# Mutations in a minibinder against a GTA-gp10 family protein

The target was a GTA-gp10 family protein from the Rhizobium/Agrobacterium group, possibly one domain of it.

Target sequence: MANPHRGHVPLQAGDREYRISYGINSLCELEEAFGKSIQKIIDEDISDGKDIRMSSVRKIVWAGLIDQDSDMTLKDAGDIADLAGIPACMAAIGKAFALAFPEAKGGRNPRKPRE

Starting binder sequence: MSEIEKKIIKEAKAAGKSPAEVVKEVNDAMSKLAEKLKENGDGDEEIIFRIYSIPIAVGLYFKSEYWLN

Computed backbone of the complex, before any changes:
């Protein structure tokens, strides 16, 4: 069941279509799976510039899958990622994060800037 | 967080773009770049992963900021 305040993205894996989305529970599960804060995950496993690990991609896919279906496992996520392909997974994850914001924050409207 | 990601975030905030707009724009741009490199045979697997990781990092950043603020 989709979160009514957040969109989801299809992820095709073989003959099945899965859904991913990211909410606060997803971020919490991500912290537990990685054993560190979101800021450290970004700095050390995603943005560190050396290599992104397949285990990292699997955890991120998993966090998105369980947001839609809490019974999904890391093994399920690994199998899905294998079938869908890593580029498709990463593209879907990025798109899902684009839909993870039920309303705009920080909003500058297109009007003249204040000085 | 990498310098590229920091710059993306800084410029987006200065322009008043929503997190949704920024993440979509970055994801679309990086996906196109990765596909073009792959088509041309230029895509080192590591480079392709780095390109795809940019929108994910930006998205995670904004999502964590959104829920903490």
């Amino acid at each position: 069941m989709a979160n009514p305040h957040r969109g989801h993205v299809p992820l095709q894996a073989g003959d099945r279509e899965y859904r991913i989305s990211y909410g606060i529970n997803s971020l919490c599960e991500l912290e537990e799976a990685f054993g560190k804060s979101i800021q450290k995950i970004i700095d050390e496993d995603i943005s560190d510039g050396k290599d992104i690990r397949m285990s990292s991609v699997r955890k991120i896919v998993w966090a998105g899958l369980i947001d839609q279906d809490s019974d999904m496992t890391l093994k399920d996520a690994g199998d899905i990622a294998d079938l869908a392909g890593i580029p498709a997974c990463m593209a879907a994850i990025g798109k899902a994060f684009a839909l993870a914001f039920p309303e705009a924050k920080g909003g500058r409207n297109p009007r003249k800037p204040r000085e | 967080m990498s310098e590229i990601e920091k710059k993306i975030i800084k410029e987006a905030k200065a322009a008043g773009k929503s997190p949704a707009e920024v993440v979509k724009e970055v994801n679309d741009a990086m996906s196109k770049l990765a596909e073009k490199l792959k088509e041309n045979g230029d895509g080192d697997e590591e480079i392709i992963f780095r390109i795809y990781s940019i929108p994910i990092a930006v998205g995670l950043y904004f999502k964590s900021e959104y829920w903490l603020n």

The structures and binding outcomes below were all computed; none was measured in an experiment.

## Glu5 to Gln, Ser64 to Asn

The first mutant carried glutamine in place of Glu5, in the binder's helix 1, and asparagine in place of Ser64, in helix 3. It came out far ahead of the starting design in the prediction, and both mutations were carried forward. Glu5 had hydrogen-bonded to the target's Ser47; Gln5 bonded to that residue's backbone instead. Residue 64 lay against the target's Ile38 before and after. Removing a negative charge near the target's acidic Asp48 may have helped, though the two mutations were not separated.

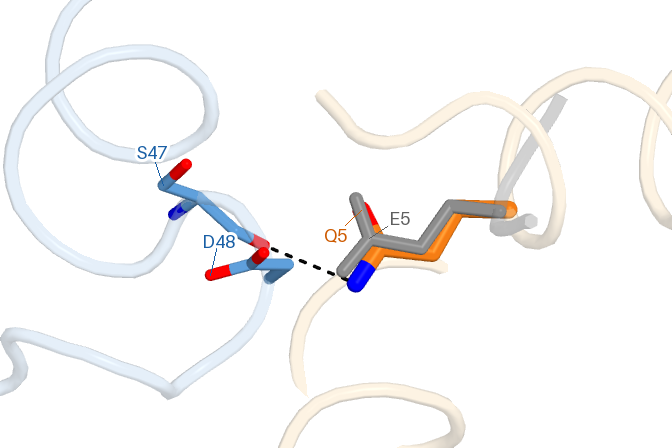
The close-up shows the binder's old Glu5 in gray and new Gln5 in orange, with the target's Ser47 and Asp48 in blue. Here and below, any dashes link polar atoms that lie close in one sampled model; only those that persist from model to model count as bonds in the text.

## Asn27 to Asp, Ala57 to Phe, Lys63 to Tyr

Next came aspartate in place of Asn27 (helix 2), with phenylalanine in place of Ala57 and tyrosine in place of Lys63 (both helix 3). Predicted binding was reduced, so the incumbent stayed. Asp27 kept the hydrogen bond to the backbone of the target's Lys95. Phe57 reached the target's Ile42, Ile46 and Ser47, where alanine had made only slight contact, and Tyr63 held every residue that lysine had touched while adding Tyr22. Yet the binder's Met1 lost its contacts with the target's Ile42 and Asp43, a possible cost of fitting in two bulky rings.

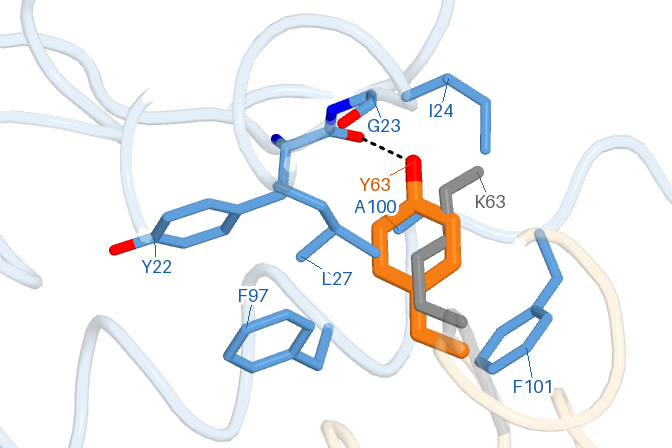
The close-up shows tyrosine in place of the binder's Lys63, with the target's Tyr22, Gly23, Ile24, Leu27, Phe97, Ala100 and Phe101.

## Ala14 to Trp, Ala15 to Glu

This mutant had tryptophan in place of Ala14 and glutamate in place of Ala15, neighbors in the binder's helix 1. It was less likely to bind than the incumbent, by the model, and was set aside. Neither position had a steady contact with the target before or after. Elsewhere, the binder's Val23 moved off the target's Phe101 and Asn27 lost its hydrogen bond to the backbone of Lys95. Why changes so far from the contacts should matter was not clear from the structure.

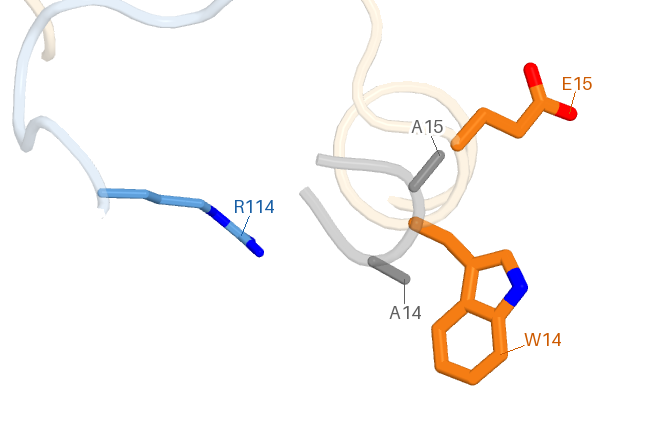
The close-up shows tryptophan and glutamate in place of the binder's Ala14 and Ala15, with the target's Arg114.

## Ile56 to Phe, Leu60 to Ile

Here phenylalanine replaced Ile56 and isoleucine replaced Leu60, both in helix 3. The pair was predicted to be strongly deleterious, and the incumbent was kept. Ile56 had rested on the target's Met90 and Ile93, and Leu60 on Leu27, Ile38, Ile42 and Phe97. For the mutant, the model could not settle on a reliable binding arrangement. All four side chains are nonpolar, so shape and size, rather than polarity, probably made the difference.

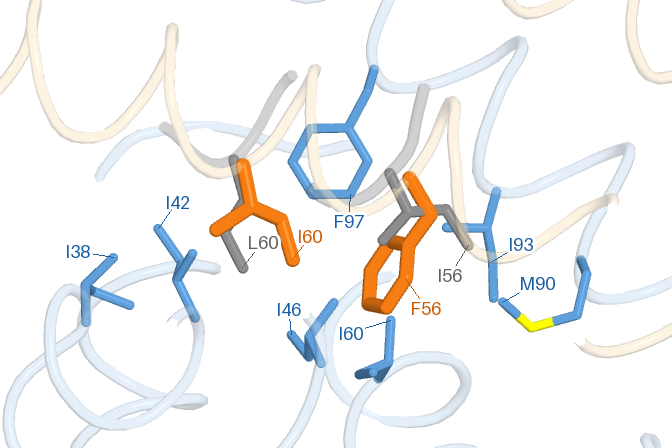
The close-up shows phenylalanine in place of the binder's Ile56 and isoleucine in place of Leu60, with the target's Ile38, Ile42, Ile46, Ile60, Met90, Ile93 and Phe97.

## Ser2 to Ala, Ala15 to Glu, Leu60 to Phe

The next mutant combined alanine in place of Ser2, in the binder's N-terminal loop, glutamate in place of Ala15, and phenylalanine in place of Leu60. It fell far behind the incumbent in the prediction and was dropped. The binder docked differently: Phe60 now met the target's Ile46, Ile52, Ile60, Met90, Ile93 and Gly94, and Ala2 no longer sat against Asp48. The larger ring may not have fitted leucine's place, but three mutations had changed together.

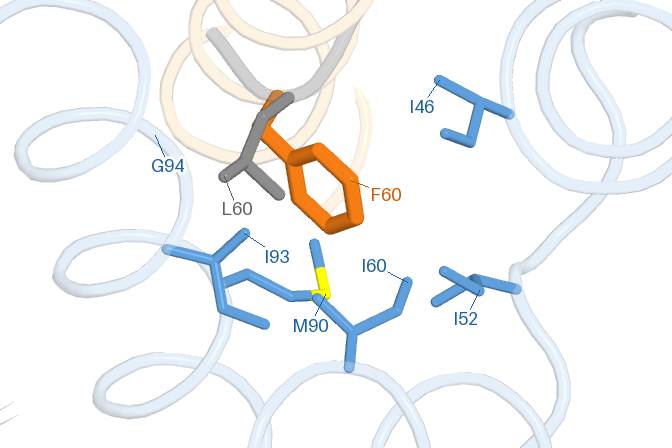
The close-up shows phenylalanine in place of the binder's Leu60, the old binder laid onto the new pose, with the target's Ile46, Ile52, Ile60, Met90, Ile93 and Gly94.

## Asn27 to His, Glu45 to Asp, Lys63 to Ala

This mutant took histidine in place of Asn27 (helix 2), with aspartate in place of Glu45 and alanine in place of Lys63 (both helix 3). Predicted binding improved, and it became the new incumbent with all three mutations. His27 lay against the target's Ala91, Gly94 and Lys95, keeping the hydrogen bond to the Lys95 backbone. Residue 45 had no steady contact either way. Ala63 gave up lysine's hydrogen bond to the backbone of Ala100 but still touched Leu27, Phe97 and Phe101. A small, uncharged side chain plausibly suited those greasy neighbors better than lysine did.

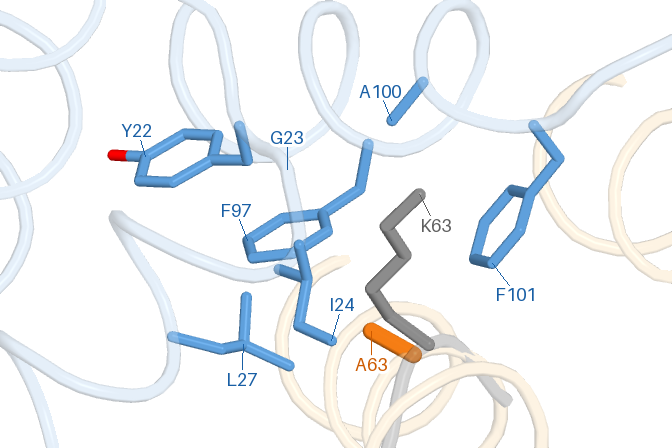
The close-up shows alanine in place of the binder's Lys63, with the target's Tyr22, Gly23, Ile24, Leu27, Phe97, Ala100 and Phe101.

## Ser53 to Asp, Ala57 to Met

Aspartate in place of Ser53 and methionine in place of Ala57, both in helix 3, made the next mutant. By the model it was much less likely to bind, and the incumbent stood. Ser53 had hydrogen-bonded to the backbone of the target's Asp48; Asp53 lost that bond and only grazed Ile46 and Met90. Met57 settled on Ile46. Position 53 may call for a small, uncharged side chain, although the methionine could also have contributed.

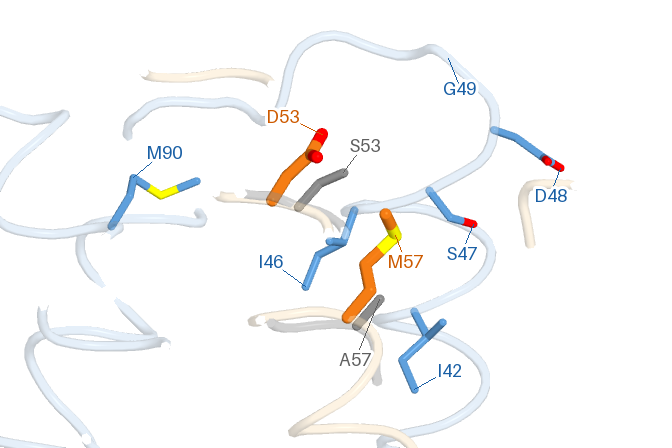
The close-up shows aspartate in place of the binder's Ser53 and methionine in place of Ala57, with the target's Ile42, Ile46, Ser47, Asp48, Gly49 and Met90.

## Glu46 to Gln, Leu68 to Tyr

Glutamine in place of Glu46 and tyrosine in place of Leu68, near the end of the binder's helix 3, were tried together. Predicted binding was greatly reduced, and neither mutation was kept. Gln46 touched the target only lightly, as Glu46 had. Leu68 had covered the target's Ile24 and Leu27, whereas Tyr68 hydrogen-bonded to Glu31, and the whole binder shifted. Swapping a nonpolar contact for a more polar one is a likely part of the loss.

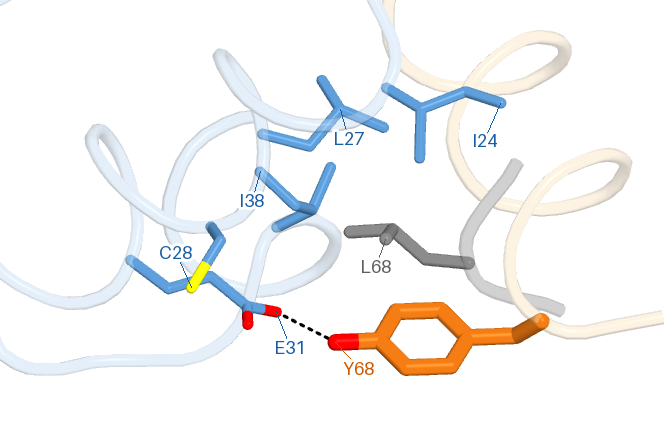
The close-up shows tyrosine in place of the binder's Leu68, with the target's Ile24, Leu27, Cys28, Glu31 and Ile38.

## Ala63 to Val, Tyr66 to Arg

With valine in place of Ala63 and arginine in place of Tyr66, both in helix 3, the mutant came out far behind in the prediction. The incumbent went on unchanged. Val63 kept the target's Leu27 and Phe101 but lost Phe97, while Arg66 still lay on Phe101 and Pro102. Nearby, the binder's Trp67 lost Tyr22, Gly23 and Leu27. Even slight extra bulk at position 63 may have disturbed this packing, but the arginine's charge cannot be ruled out.

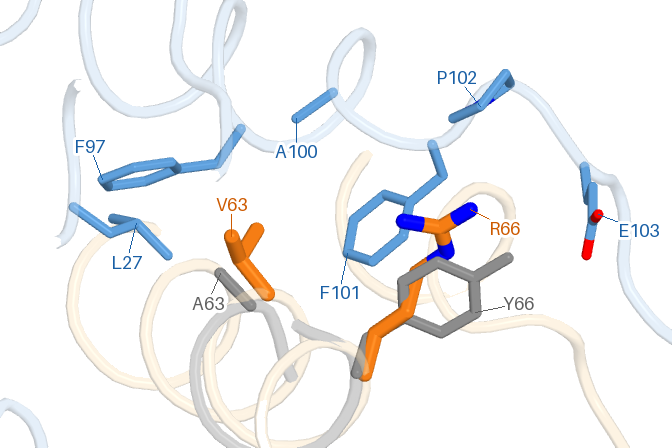
The close-up shows valine in place of the binder's Ala63 and arginine in place of Tyr66, with the target's Leu27, Phe97, Ala100, Phe101, Pro102 and Glu103.

## Ala20 to Val, Trp67 to Ile

Valine in place of Ala20 (helix 2) and isoleucine in place of Trp67 (helix 3) were predicted to be strongly deleterious as a pair, and the incumbent held its place. Val20 gained contacts with the target's Phe101, Glu103 and Ala104. Ile67 kept Ile24, Leu27, Ala100 and Phe101 but no longer reached Tyr22 or Gly23. The loss of the broad aromatic ring at position 67 probably counted for more than the contacts won by Val20.

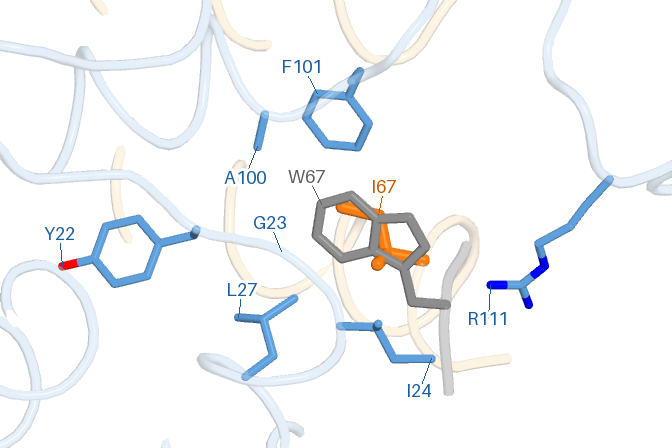
The close-up shows isoleucine in place of the binder's Trp67, with the target's Tyr22, Gly23, Ile24, Leu27, Ala100, Phe101 and Arg111.

## Met1 to Asp, Ser18 to Met

Two loop positions changed next, with aspartate in place of Met1 and methionine in place of Ser18. Predicted binding was essentially unchanged, so the incumbent was retained. Met1 had rested on the target's Ile42, its own backbone hydrogen-bonded to Asp43; Asp1 had no steady contact. Met18, where serine had touched nothing, reached the target's Glu103. That new contact may have offset the loss at the N-terminus, or neither may have mattered much.

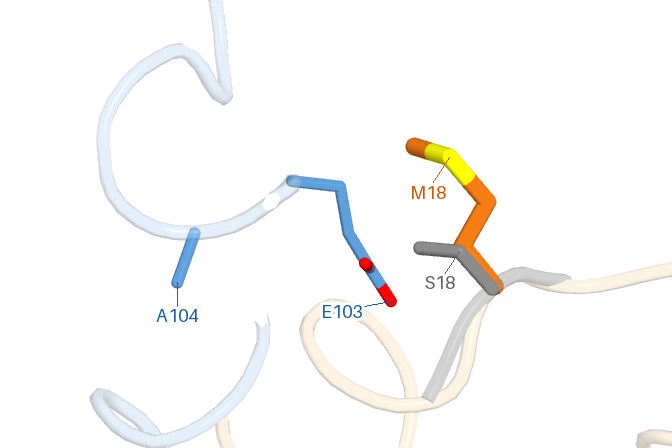
The close-up shows methionine in place of the binder's Ser18, with the target's Glu103 and Ala104.

## Met1 to Leu, Leu60 to Phe

Leucine in place of Met1 was paired with phenylalanine in place of Leu60. The model made this mutant much less likely to bind, and the incumbent remained. Leu1 reproduced methionine's contacts with the target's Ile42 and Asp43, which points suspicion at position 60. There the phenylalanine touched more of the target than leucine had, adding Leu27, Leu30, Ile46 and Ile60 to Ile38, Ile42 and Phe97. More contact did not mean a better prediction; the ring may simply have been too large.

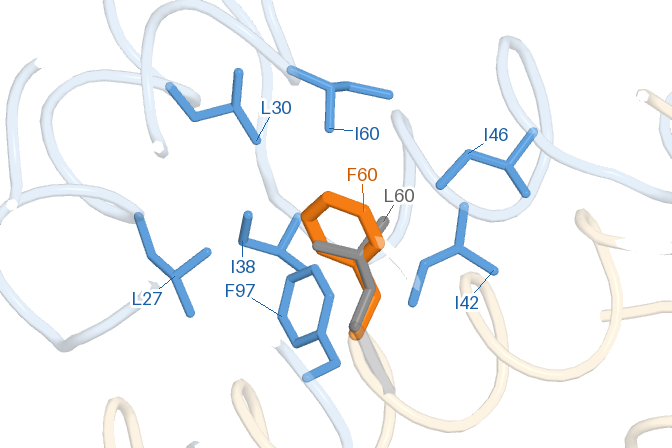
The close-up shows phenylalanine in place of the binder's Leu60, with the target's Leu27, Leu30, Ile38, Ile42, Ile46, Ile60 and Phe97.

## Ser18 to Tyr, Lys24 to Ile, Tyr66 to Met

This mutant had tyrosine in place of Ser18 (loop), isoleucine in place of Lys24 (helix 2) and methionine in place of Tyr66 (helix 3). Together they were predicted to be neutral, and the incumbent was not replaced. Tyr18 picked up the target's Ala104 and Lys105, Ile24 sat more firmly on Ala98, and Met66 kept tyrosine's contacts with Phe101 and Pro102. Met66, also nonpolar and sizeable, seemingly did much the same job there.

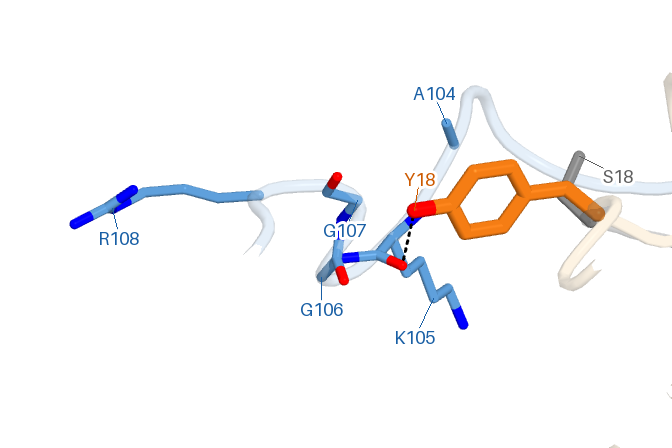
The close-up shows tyrosine in place of the binder's Ser18, with the target's Ala104, Lys105, Gly106, Gly107 and Arg108.

## Phe49 to Met, Trp67 to Tyr

Methionine in place of Phe49 and tyrosine in place of Trp67, both in helix 3, came out ahead in the prediction. Both were carried forward in a new incumbent. Met49 kept the target's Ile86 and Met90, exchanging Pro87 for Ile52. Tyr67 stayed on Gly23, Ile24 and Leu27, let go of Tyr22 and Phe101, and hydrogen-bonded to the backbone of Ala100. Tyrosine kept an aromatic ring at position 67 and added a polar group, a plausible advantage, though Met49 may share the credit.

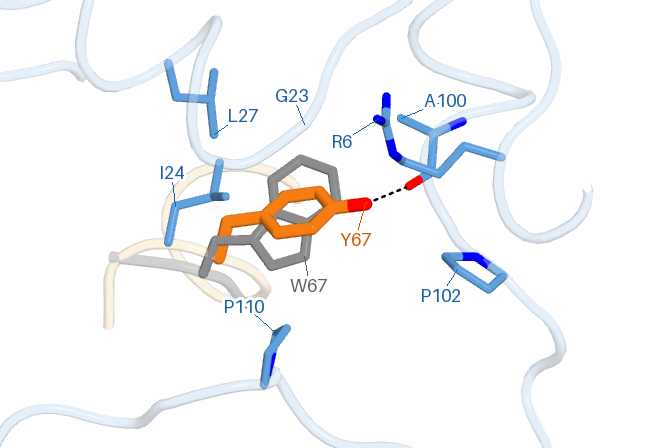
The close-up shows tyrosine in place of the binder's Trp67, with the target's Arg6, Gly23, Ile24, Leu27, Ala100, Pro102 and Pro110.

## Val23 to Ala, Tyr52 to Arg, Asn64 to Ala

Alanine in place of Val23 (helix 2), arginine in place of Tyr52 and alanine in place of Asn64 (both helix 3) were tested on this new incumbent. Predicted binding was reduced, and all three were discarded. Ala23 held the target's Ala98 but lost Phe97. Arg52 still lay on Met90 and Ala91, and Ala64 on Ile38. The smaller side chain at position 23 probably covered less nonpolar surface, but the other two mutations may have cost something too.

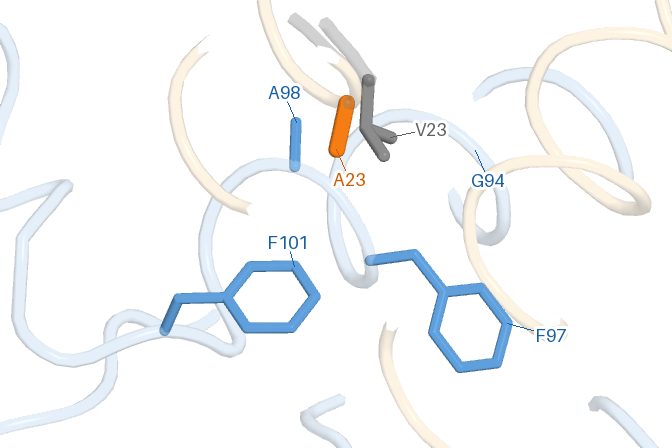
The close-up shows alanine in place of the binder's Val23, with the target's Gly94, Phe97, Ala98 and Phe101.

## Leu60 to Phe, Ala63 to Leu

Phenylalanine in place of Leu60 joined leucine in place of Ala63, one helical turn apart in helix 3. The mutant was predicted to bind far worse, leaving the incumbent in place. Phe60 again spread over the target's Leu27, Leu30, Ile38, Ile42, Ile46 and Phe97, while Leu63 lost Phe97 and Phe101. The binder shifted, and His27 came away from Ala91 and Gly94. Two larger side chains probably crowded the same region.

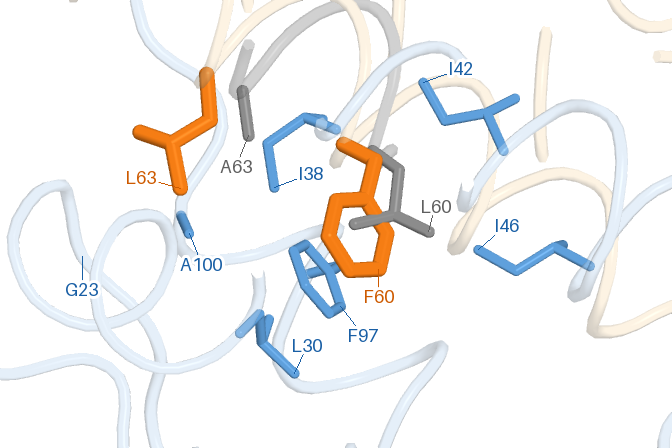
The close-up shows phenylalanine in place of the binder's Leu60 and leucine in place of Ala63, with the target's Gly23, Leu30, Ile38, Ile42, Ile46, Phe97 and Ala100.

## Phe62 to Tyr, Ala63 to Leu, Leu68 to Gln

Three helix 3 mutations followed: tyrosine in place of Phe62, leucine in place of Ala63 and glutamine in place of Leu68. This mutant was less likely to bind, by the model, and the incumbent stayed. Tyr62 kept the target's Phe101, and Leu63 added Tyr22 and Ala100 to alanine's contacts. Gln68 lost Leu27 altogether, and the binder's Tyr67 lost its hydrogen bond to the Ala100 backbone. Polar glutamine was probably a poor match for Leu27.

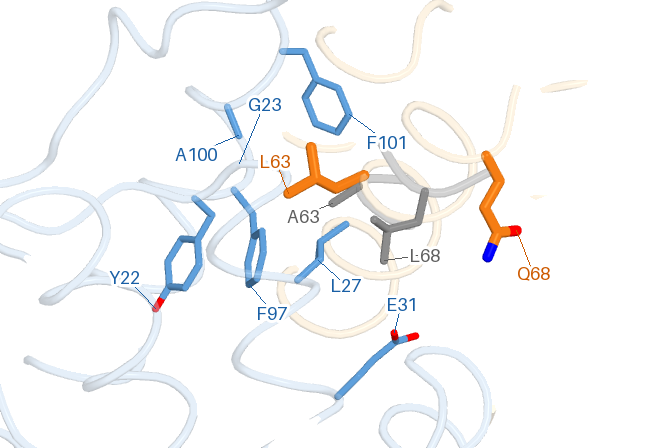
The close-up shows leucine in place of the binder's Ala63 and glutamine in place of Leu68, with the target's Tyr22, Gly23, Leu27, Glu31, Phe97, Ala100 and Phe101.

## Lys24 to Trp, Gly59 to Phe

Tryptophan in place of Lys24 (helix 2) and phenylalanine in place of Gly59 (helix 3) put the mutant far behind in the prediction, and the incumbent was kept. Trp24 gained the target's Lys95 and Ala98; Phe59 covered Tyr22, Leu27, Phe97, Ala100 and Phe101. Meanwhile, His27 lost its hydrogen bond to the Lys95 backbone, Tyr52 lost Ala91 and Leu60 lost Phe97. The added bulk may have pushed established contacts aside.

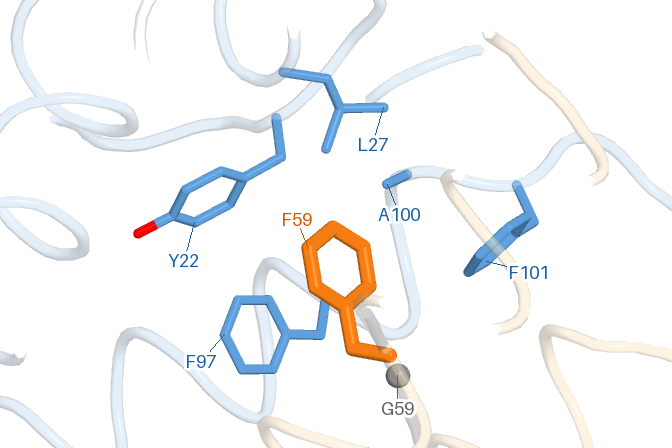
The close-up shows phenylalanine in place of the binder's Gly59, with the target's Tyr22, Leu27, Phe97, Ala100 and Phe101.

## Ser53 to Lys, Ala63 to Phe, Tyr67 to Leu

This mutant had lysine in place of Ser53, phenylalanine in place of Ala63 and leucine in place of Tyr67, all in helix 3. The combination was predicted to be strongly deleterious and was rejected. Lys53 hydrogen-bonded to the backbones of the target's Ser47 and Lys50, and Phe63 touched more residues than alanine had. Leu67 kept Ile24 and Leu27 but lost Gly23 and the bond to the Ala100 backbone. Losing the aromatic, hydrogen-bonding side chain at position 67 is one likely cause among three changes.

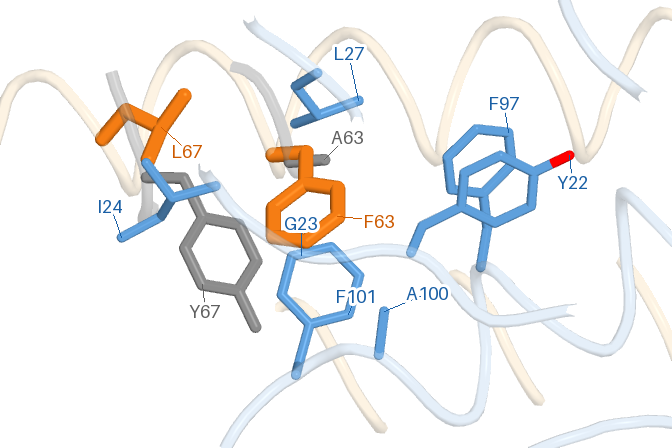
The close-up shows phenylalanine in place of the binder's Ala63 and leucine in place of Tyr67, with the target's Tyr22, Gly23, Ile24, Leu27, Phe97, Ala100 and Phe101.

## The final design

The best design overall was the incumbent set by Met49 and Tyr67. It differed from the start by Gln5, His27, Asp45, Met49, Ala63, Asn64 and Tyr67, and its predicted binding was far better.

Final binder sequence: MSEIQKKIIKEAKAAGKSPAEVVKEVHDAMSKLAEKLKENGDGDDEIIMRIYSIPIAVGLYFANEYYLN

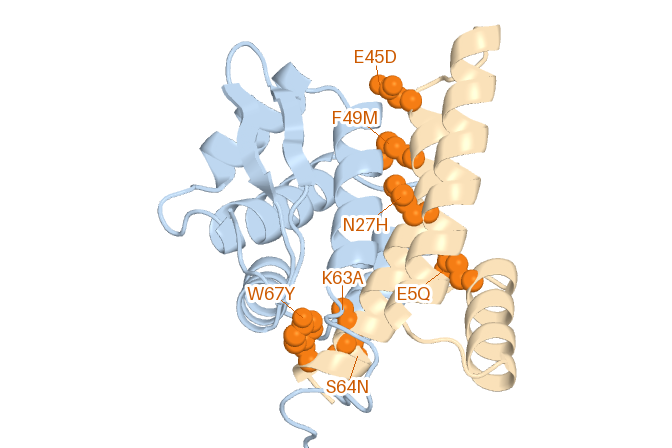
The whole final complex is shown with the target in pale blue, the binder in pale orange, and the side chains that differ from the start as orange spheres.

## What this target wants from a binder

The predictions favored a binder whose helix 3 laid nonpolar side chains along the target's Ile24, Leu27, Ile38, Ile42, Phe97 and Phe101. Leucine at position 60 had the strongest support: phenylalanine there went with a large loss in three different combinations, and isoleucine in another. Position 67 favored an aromatic residue, with tyrosine in the best design and both isoleucine and leucine in much weaker mutants. Position 68 favored leucine over tyrosine or glutamine.

At position 63 the predictions favored small, uncharged alanine; every mutant with a larger side chain there lost ground, though always alongside other mutations. Serine at 53 looked preferable to either charged replacement, with the same caution. At the edges, glutamine at 5 and histidine at 27, each bonded to the target's backbone, belonged to improved designs, but their separate shares are unknown. Position 18 appeared tolerant.

What to avoid, on these predictions, is bulk added for the sake of contact: several mutants touched more of the target and were still predicted to bind worse.